Scientist: The target is a type II toxin-antitoxin system RelE/ParE family toxin from Actinomycetes.

Target sequence: MGERYEIELEAEVQQWLDSLPPADYLRVMKLADFLADHAETLGEPQTRHLGGKLRELRFSLHRREQRITYWLAPARRIVMLTVFHKTRMRETAEVDRAHAAQQRCEAKHRPANSHEIYDRNVKEEEL

Starting minibinder: MTVAEFEKMLDTEPPEAIVDELGLIFAEKGNYSADELEAIKRIAKERGFESDSLWAIFDKAIAQ

A model of the two together, with the target as the first chain:
């Protein structure tokens, strides 16, 4: 209990993180860090099970609700699969898309990728 | 953030932001005493925020 997971990013999540202003990026990565330290025990409201092996990390940026979907993969890995802005009309399609992404990720049988939780440098003066 | 700043935030921010900030307390390595963590937990619970998993994390940190 309490052992840290490593975070891996699918391309969609990495591209989204790279698009964020530096302060937003750091905030999201701090929340991901918190998840990594508590991956098996952290529950609602910060995370939610979406069925099967799929979960979502729930948070807000500028009062807009965001979701990053993920699953706990073998060898203590959190693989972040998709990211979306929560809306009533879009949520079902996004959950279906995330299930497909999880299934493709699991089927790959790949070793852990080389991404780290902070793979974008943000200088203190940019905050 | 200080305990006083957290309490002020509860008066001005929506519930979703508060939940995020409760988690972010632990991203600030070693910056909170047991008394401060207990105060933050108490204040949040008095305002209606409940999370069994989060409170277990708080309790473990408070005990250390």

Every complex here is a model, so the binding outcomes are predicted rather than measured.

The first step is I57Y, in the binder's helix 4. What happens?

Colleague: Predicted affinity decreases. Ile57 rests against the target's Phe34 and His38, whereas the tyrosine variant cannot be placed reliably on the target. The larger ring may fit poorly there. The starting design remains the incumbent.

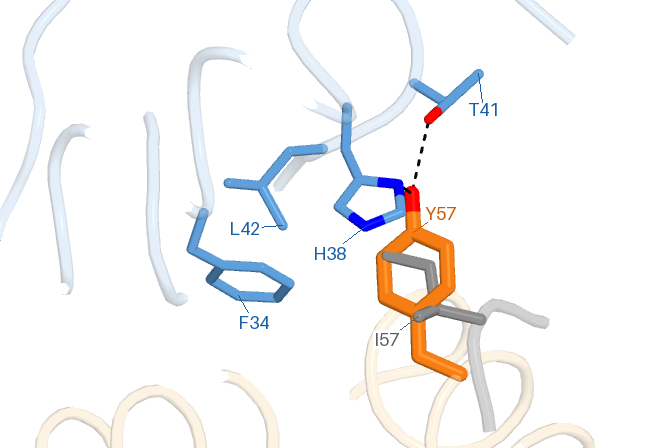
I57Y near the target's Phe34, His38, Thr41 and Leu42, with the old side chain gray, the new one orange and target residues blue. Here and below, any dashes link polar atoms that lie close in one sampled model; the text counts only contacts that most of the models share.

Scientist: What about a smaller side chain there, I57V?

Colleague: That is also a poorer predicted binder, with no dependable pose. Valine keeps isoleucine's branching but is one carbon shorter, so it may not reach the target's Phe34 and His38 as well. Together, these steps suggest that size matters here.

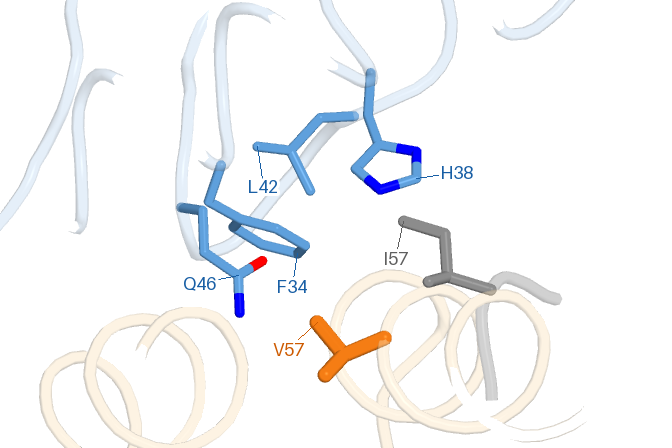
I57V overlaid on the earlier pose, with the target's Phe34, His38, Leu42 and Gln46.

Scientist: How does E28T, in helix 2, fare?

Colleague: It is predicted to bind more weakly. Glu28 has no consistent target partner in the incumbent, and the variant's placement is uncertain, so contacts don't explain this. Threonine's lower tendency to form helices might contribute.

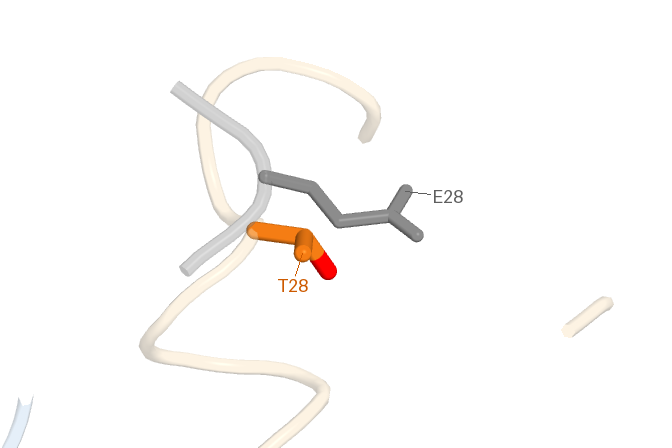
E28T, with no target residue close enough to be drawn.

Scientist: And G23M, in the same helix?

Colleague: Predicted affinity increases, and this becomes the incumbent. Gly23 only grazes the target's Phe34, while methionine lies against Leu31, Phe34 and Gln46. Its flexible, nonpolar side chain probably fills space that glycine leaves empty. Elsewhere, binder Phe49 meets target Pro45 and binder Ser51 gains a hydrogen bond to target Gln46, though binder Ala27 loses touch with target Lys30.

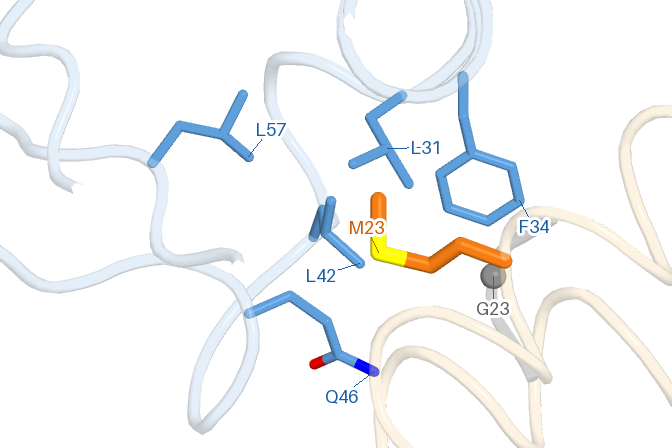
G23M among the target's Leu31, Phe34, Leu42, Gln46 and Leu57.

Scientist: What does M23A do to that design?

Colleague: It makes a far poorer predicted binder, whose position on the target is unresolved. Alanine suits a helix, but its methyl group presumably cannot span the distance to the target's Leu31, Phe34 and Gln46. Met23 stays.

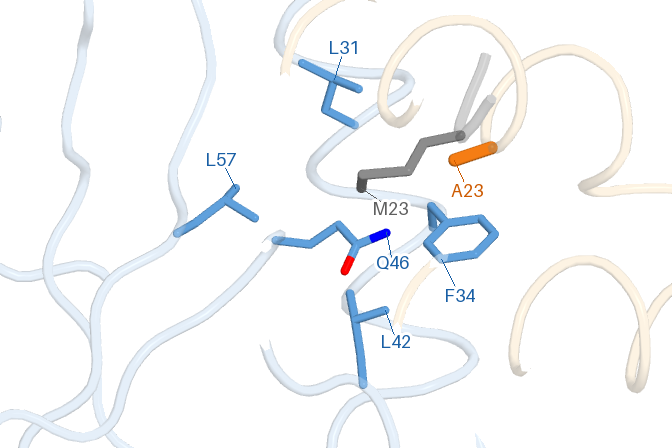
M23A overlaid on the earlier pose, near the target's Leu31, Phe34 and Gln46.

Scientist: Staying in helix 2, what comes of E21I?

Colleague: Predicted affinity falls. Glu21 forms a salt bridge with the target's Arg27, which uncharged isoleucine cannot do. Losing that pairing is the likely cause, although the variant gives no trustworthy pose to inspect.

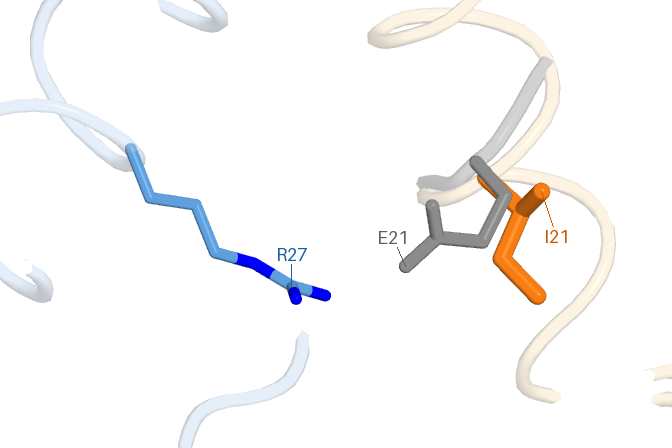
E21I beside the target's Arg27.

Scientist: And the neighboring substitution, D20T?

Colleague: It is predicted to bind far more tightly and takes over as the incumbent. Asp20 forms a salt bridge with the target's Arg27, touches Phe59 and hydrogen-bonds to the Ser60 backbone. Threonine gives up the salt bridge, keeps the other interactions and adds contact with target Leu31. A hydroxyl paired with a methyl group may suit this partly nonpolar site better than a charge does.

The binder's Pro14, Glu16 and Glu28 also gain contact with the target's Arg63, Glu65 and Lys30, respectively, while binder Phe49 parts from target Pro45.

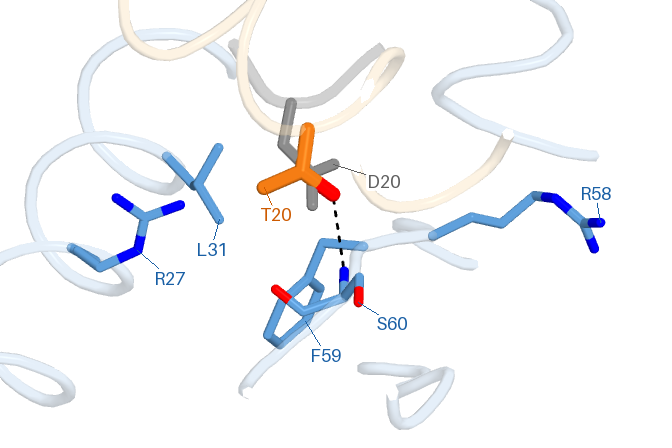
D20T with the target's Arg27, Leu31, Arg58, Phe59 and Ser60.

Scientist: With Thr20 in place, what is the effect of M23D?

Colleague: Predicted affinity decreases sharply, and no reliable arrangement emerges. Met23 covers the target's Leu31, Phe34 and Gln46. Aspartate is shorter and charged, so it probably sacrifices that coverage and is costly to bury beside nonpolar residues.

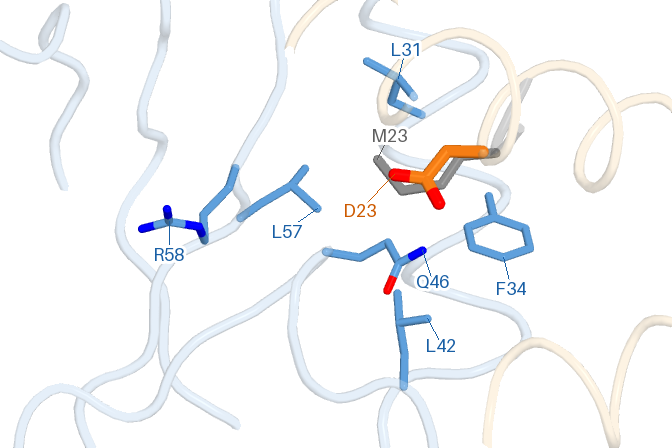
M23D overlaid on the earlier pose, near the target's Leu31, Phe34, Gln46 and Arg58.

Scientist: How about T20Y?

Colleague: That variant is predicted to bind far more weakly. Thr20 fits against the target's Leu31 and Phe59 while bonding to the Ser60 backbone. Tyrosine has a hydroxyl too, but at the end of a bulky ring that may crowd the site. Its pose is too uncertain to confirm this.

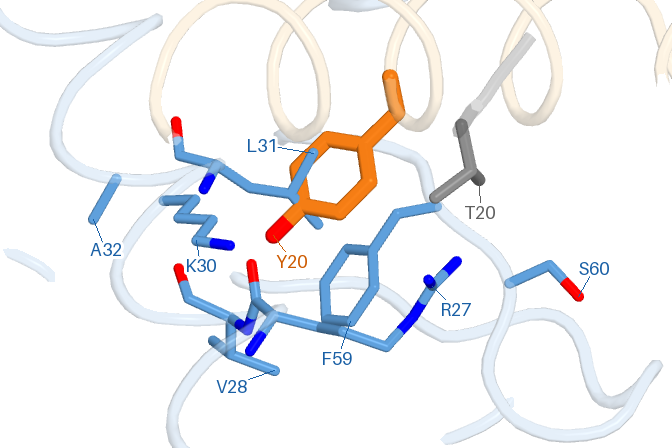
T20Y overlaid on the earlier pose, near the target's Arg27, Leu31, Phe59 and Ser60.

Scientist: What happens with S51A, in the loop before helix 4?

Colleague: It is a poorer predicted binder. Ser51 hydrogen-bonds to the target's Gln46 and to the backbone of Glu44, whereas alanine merely brushes Glu44, Pro45 and Gln46. The serine hydroxyl appears to help fasten this loop to the target.

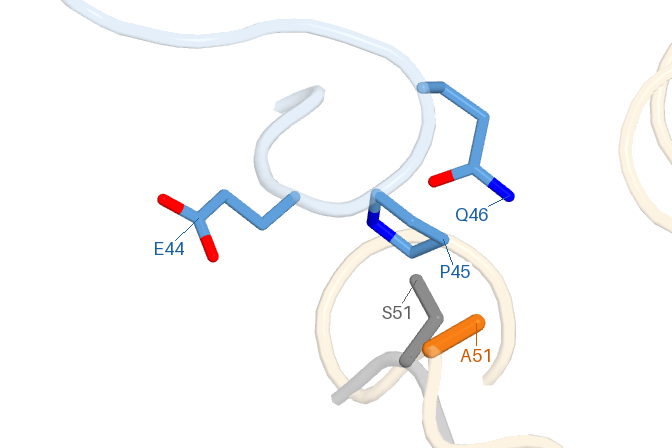
S51A beside the target's Glu44, Pro45 and Gln46.

Scientist: Back in helix 2, how does L24F compare?

Colleague: Predicted affinity goes down. Both side chains lie against the target's Arg27, Lys30 and Leu31, and binder Ala27 even regains contact with target Lys30. The contacts alone don't account for the decline, though a flat, rigid ring may match this surface less well than leucine.

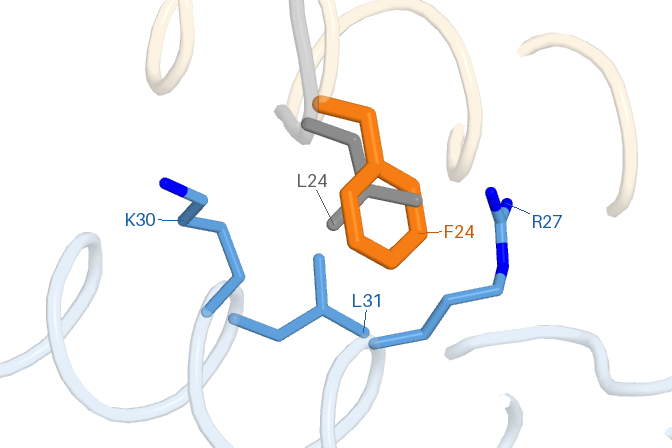
L24F with the target's Arg27, Lys30 and Leu31.

Scientist: What does the charge reversal E50K do?

Colleague: Predicted affinity is about the same, so the incumbent stands. Glu50, in a binder loop, only skims the target's Pro45, and lysine makes similarly marginal contact with Glu44 and Pro45. Both probably remain mostly in solvent.

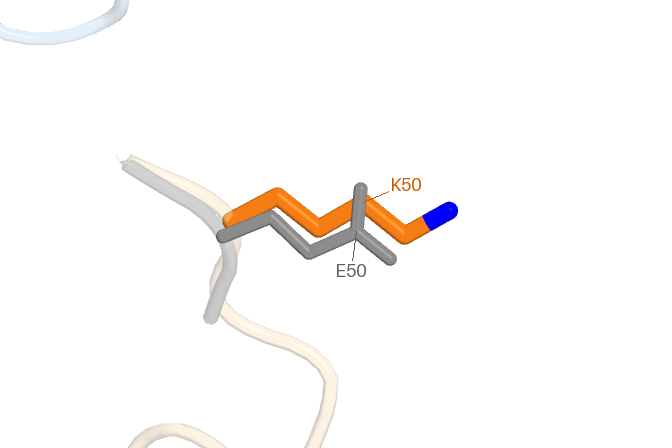
E50K, with no target residue near enough to appear.

Scientist: And F26L, in helix 2?

Colleague: This is a better predicted binder and the new incumbent. Phe26 and its leucine replacement both sit against the target's Phe34, so no new partner explains the gain. The smaller, branched side chain may simply fit that ring more comfortably.

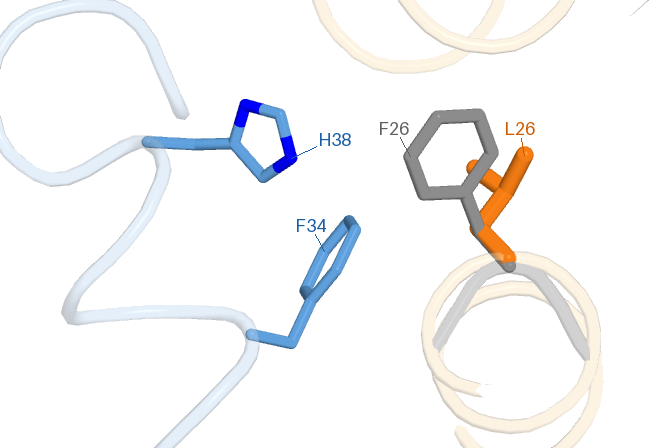
F26L near the target's Phe34 and His38.

Scientist: What follows from E13D, in the loop before helix 2?

Colleague: Predicted binding is essentially unchanged, and Glu13 stays. Either acid forms a salt bridge with the target's Arg63. The long, flexible arginine can presumably accommodate a shorter partner.

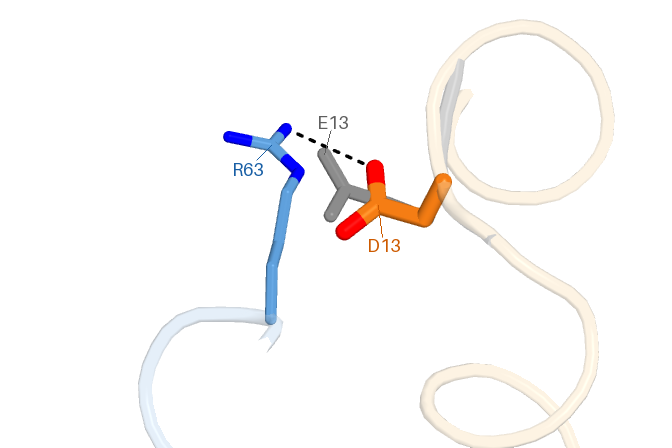
E13D beside the target's Arg63.

Scientist: How does an aromatic substitution, E50Y, fare?

Colleague: It is predicted to bind about as tightly as the incumbent and isn't carried forward. Like glutamate, tyrosine hardly reaches the target's Pro45. With acidic, basic and aromatic residues all comparable, this position seems peripheral.

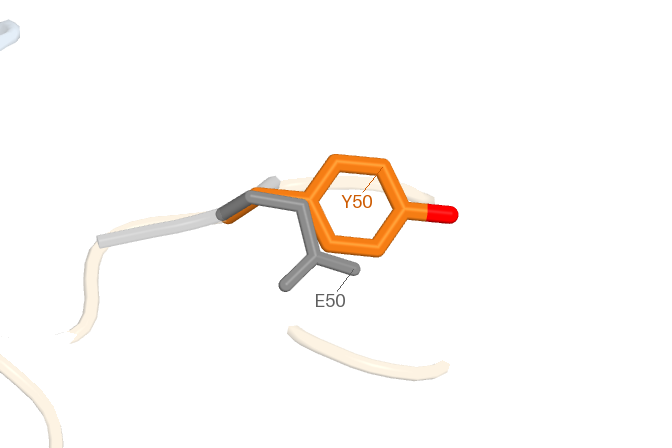
E50Y, with no target residue within drawing distance.

Scientist: What about E28M?

Colleague: Predicted affinity holds roughly level, so Glu28 is retained. In this incumbent it both leans on the target's Lys30 and forms a salt bridge with it. Methionine keeps the contact without the charge pairing, suggesting that the bridge adds little or that nonpolar contact compensates. Methionine also favors helices more than threonine does, although E28T belongs to a different background.

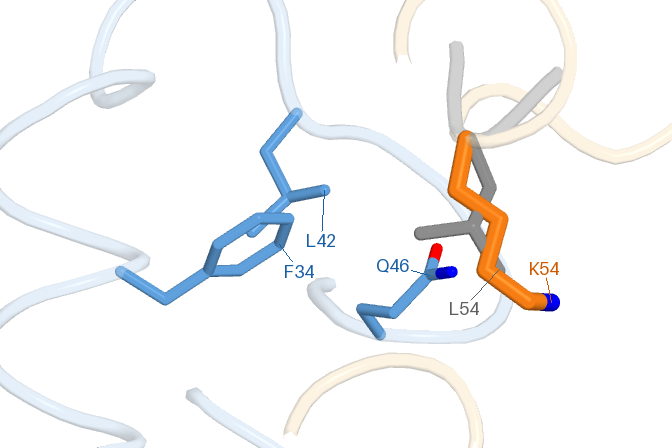
E28M beside the target's Lys30.

Scientist: In helix 4, what is the result of L54K?

Colleague: It is a far poorer predicted binder. Leu54 contacts the target's Phe34 and Gln46, but lysine keeps only Gln46. Binder Ala27 picks up contact with target Phe34, evidently without making up the difference. The likely cost is trading a nonpolar partner of that ring for a charged group that prefers water.

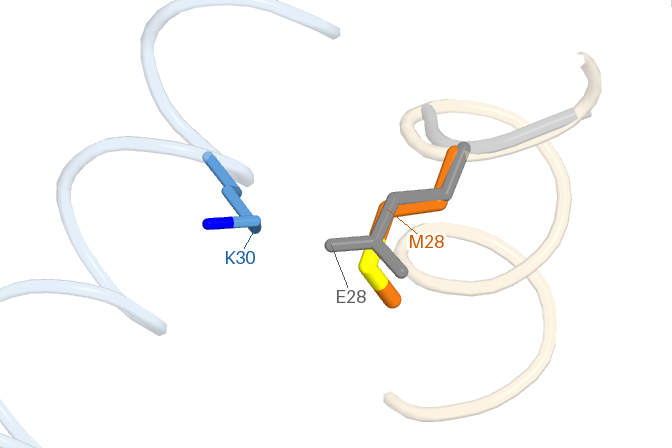
L54K with the target's Phe34, Leu42 and Gln46.

Scientist: And L24R?

Colleague: It is predicted to bind more weakly. Leucine nestles against the target's Arg27, Lys30 and Leu31, while arginine retains only a glancing contact with Leu31. Binder Ala27 gains contact with target Phe34, but the salt bridge from binder Glu21 to target Arg27 disappears. Repulsion from the target's Arg27 and Lys30 is a plausible cause. Leu24 stays.

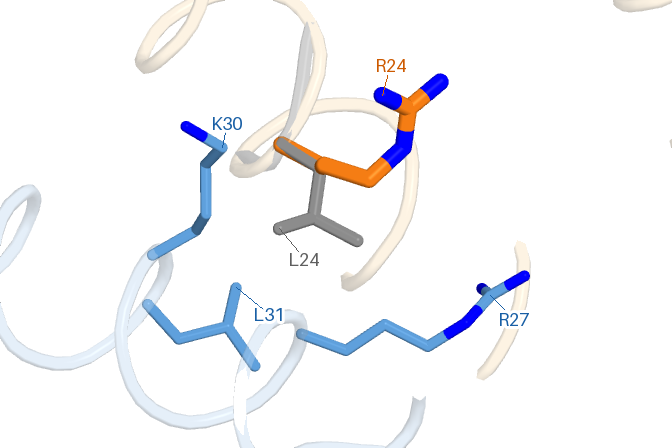
L24R near the target's Arg27, Lys30 and Leu31.

Scientist: Which design comes out best overall?

Colleague: The one carrying D20T+G23M+F26L, which is predicted to bind far more tightly than the start and has a confidently modeled interface.

Its sequence is: MTVAEFEKMLDTEPPEAIVTELMLILAEKGNYSADELEAIKRIAKERGFESDSLWAIFDKAIAQ

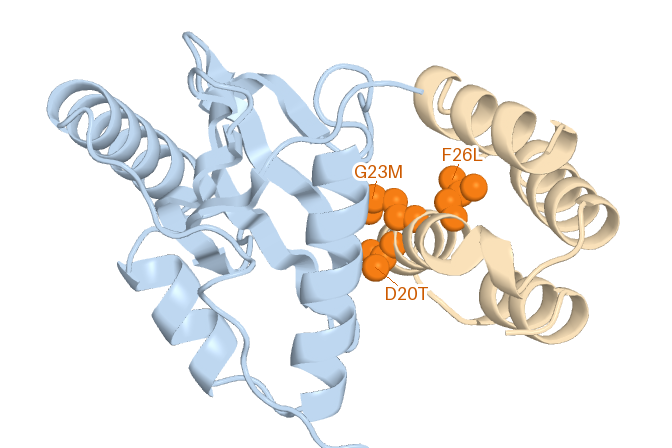
The whole final complex, with the target pale blue, the binder pale orange and the side chains of D20T+G23M+F26L as orange spheres.

Scientist: So what does this target want from a binder?

Colleague: The predictions favor medium-sized nonpolar side chains over the target helix bearing Leu31 and Phe34. The binder supplies Met23, Leu24 and Leu26 from helix 2, and Leu54 and Ile57 from helix 4. Position 23 appears to need both reach and nonpolar character. At position 20, compact threonine is favored, combining nonpolar contact with a hydrogen bond to the target's Ser60 backbone.

Around that core, they favor binder Ser51 for hydrogen bonding to the target's Glu44 backbone and Gln46, and binder Glu21 opposite target Arg27. There is more freedom at the binder's edges: either acid serves at 13, glutamate or methionine at 28, and quite different residues at 50.

The predictions argue against aromatic rings at binder positions 20, 24, 26 and 57, against shortening the side chain at 23 or 57, and against threonine at 28. They also disfavor bringing charge into the core, whether as aspartate at 20 or 23, arginine at 24 or lysine at 54.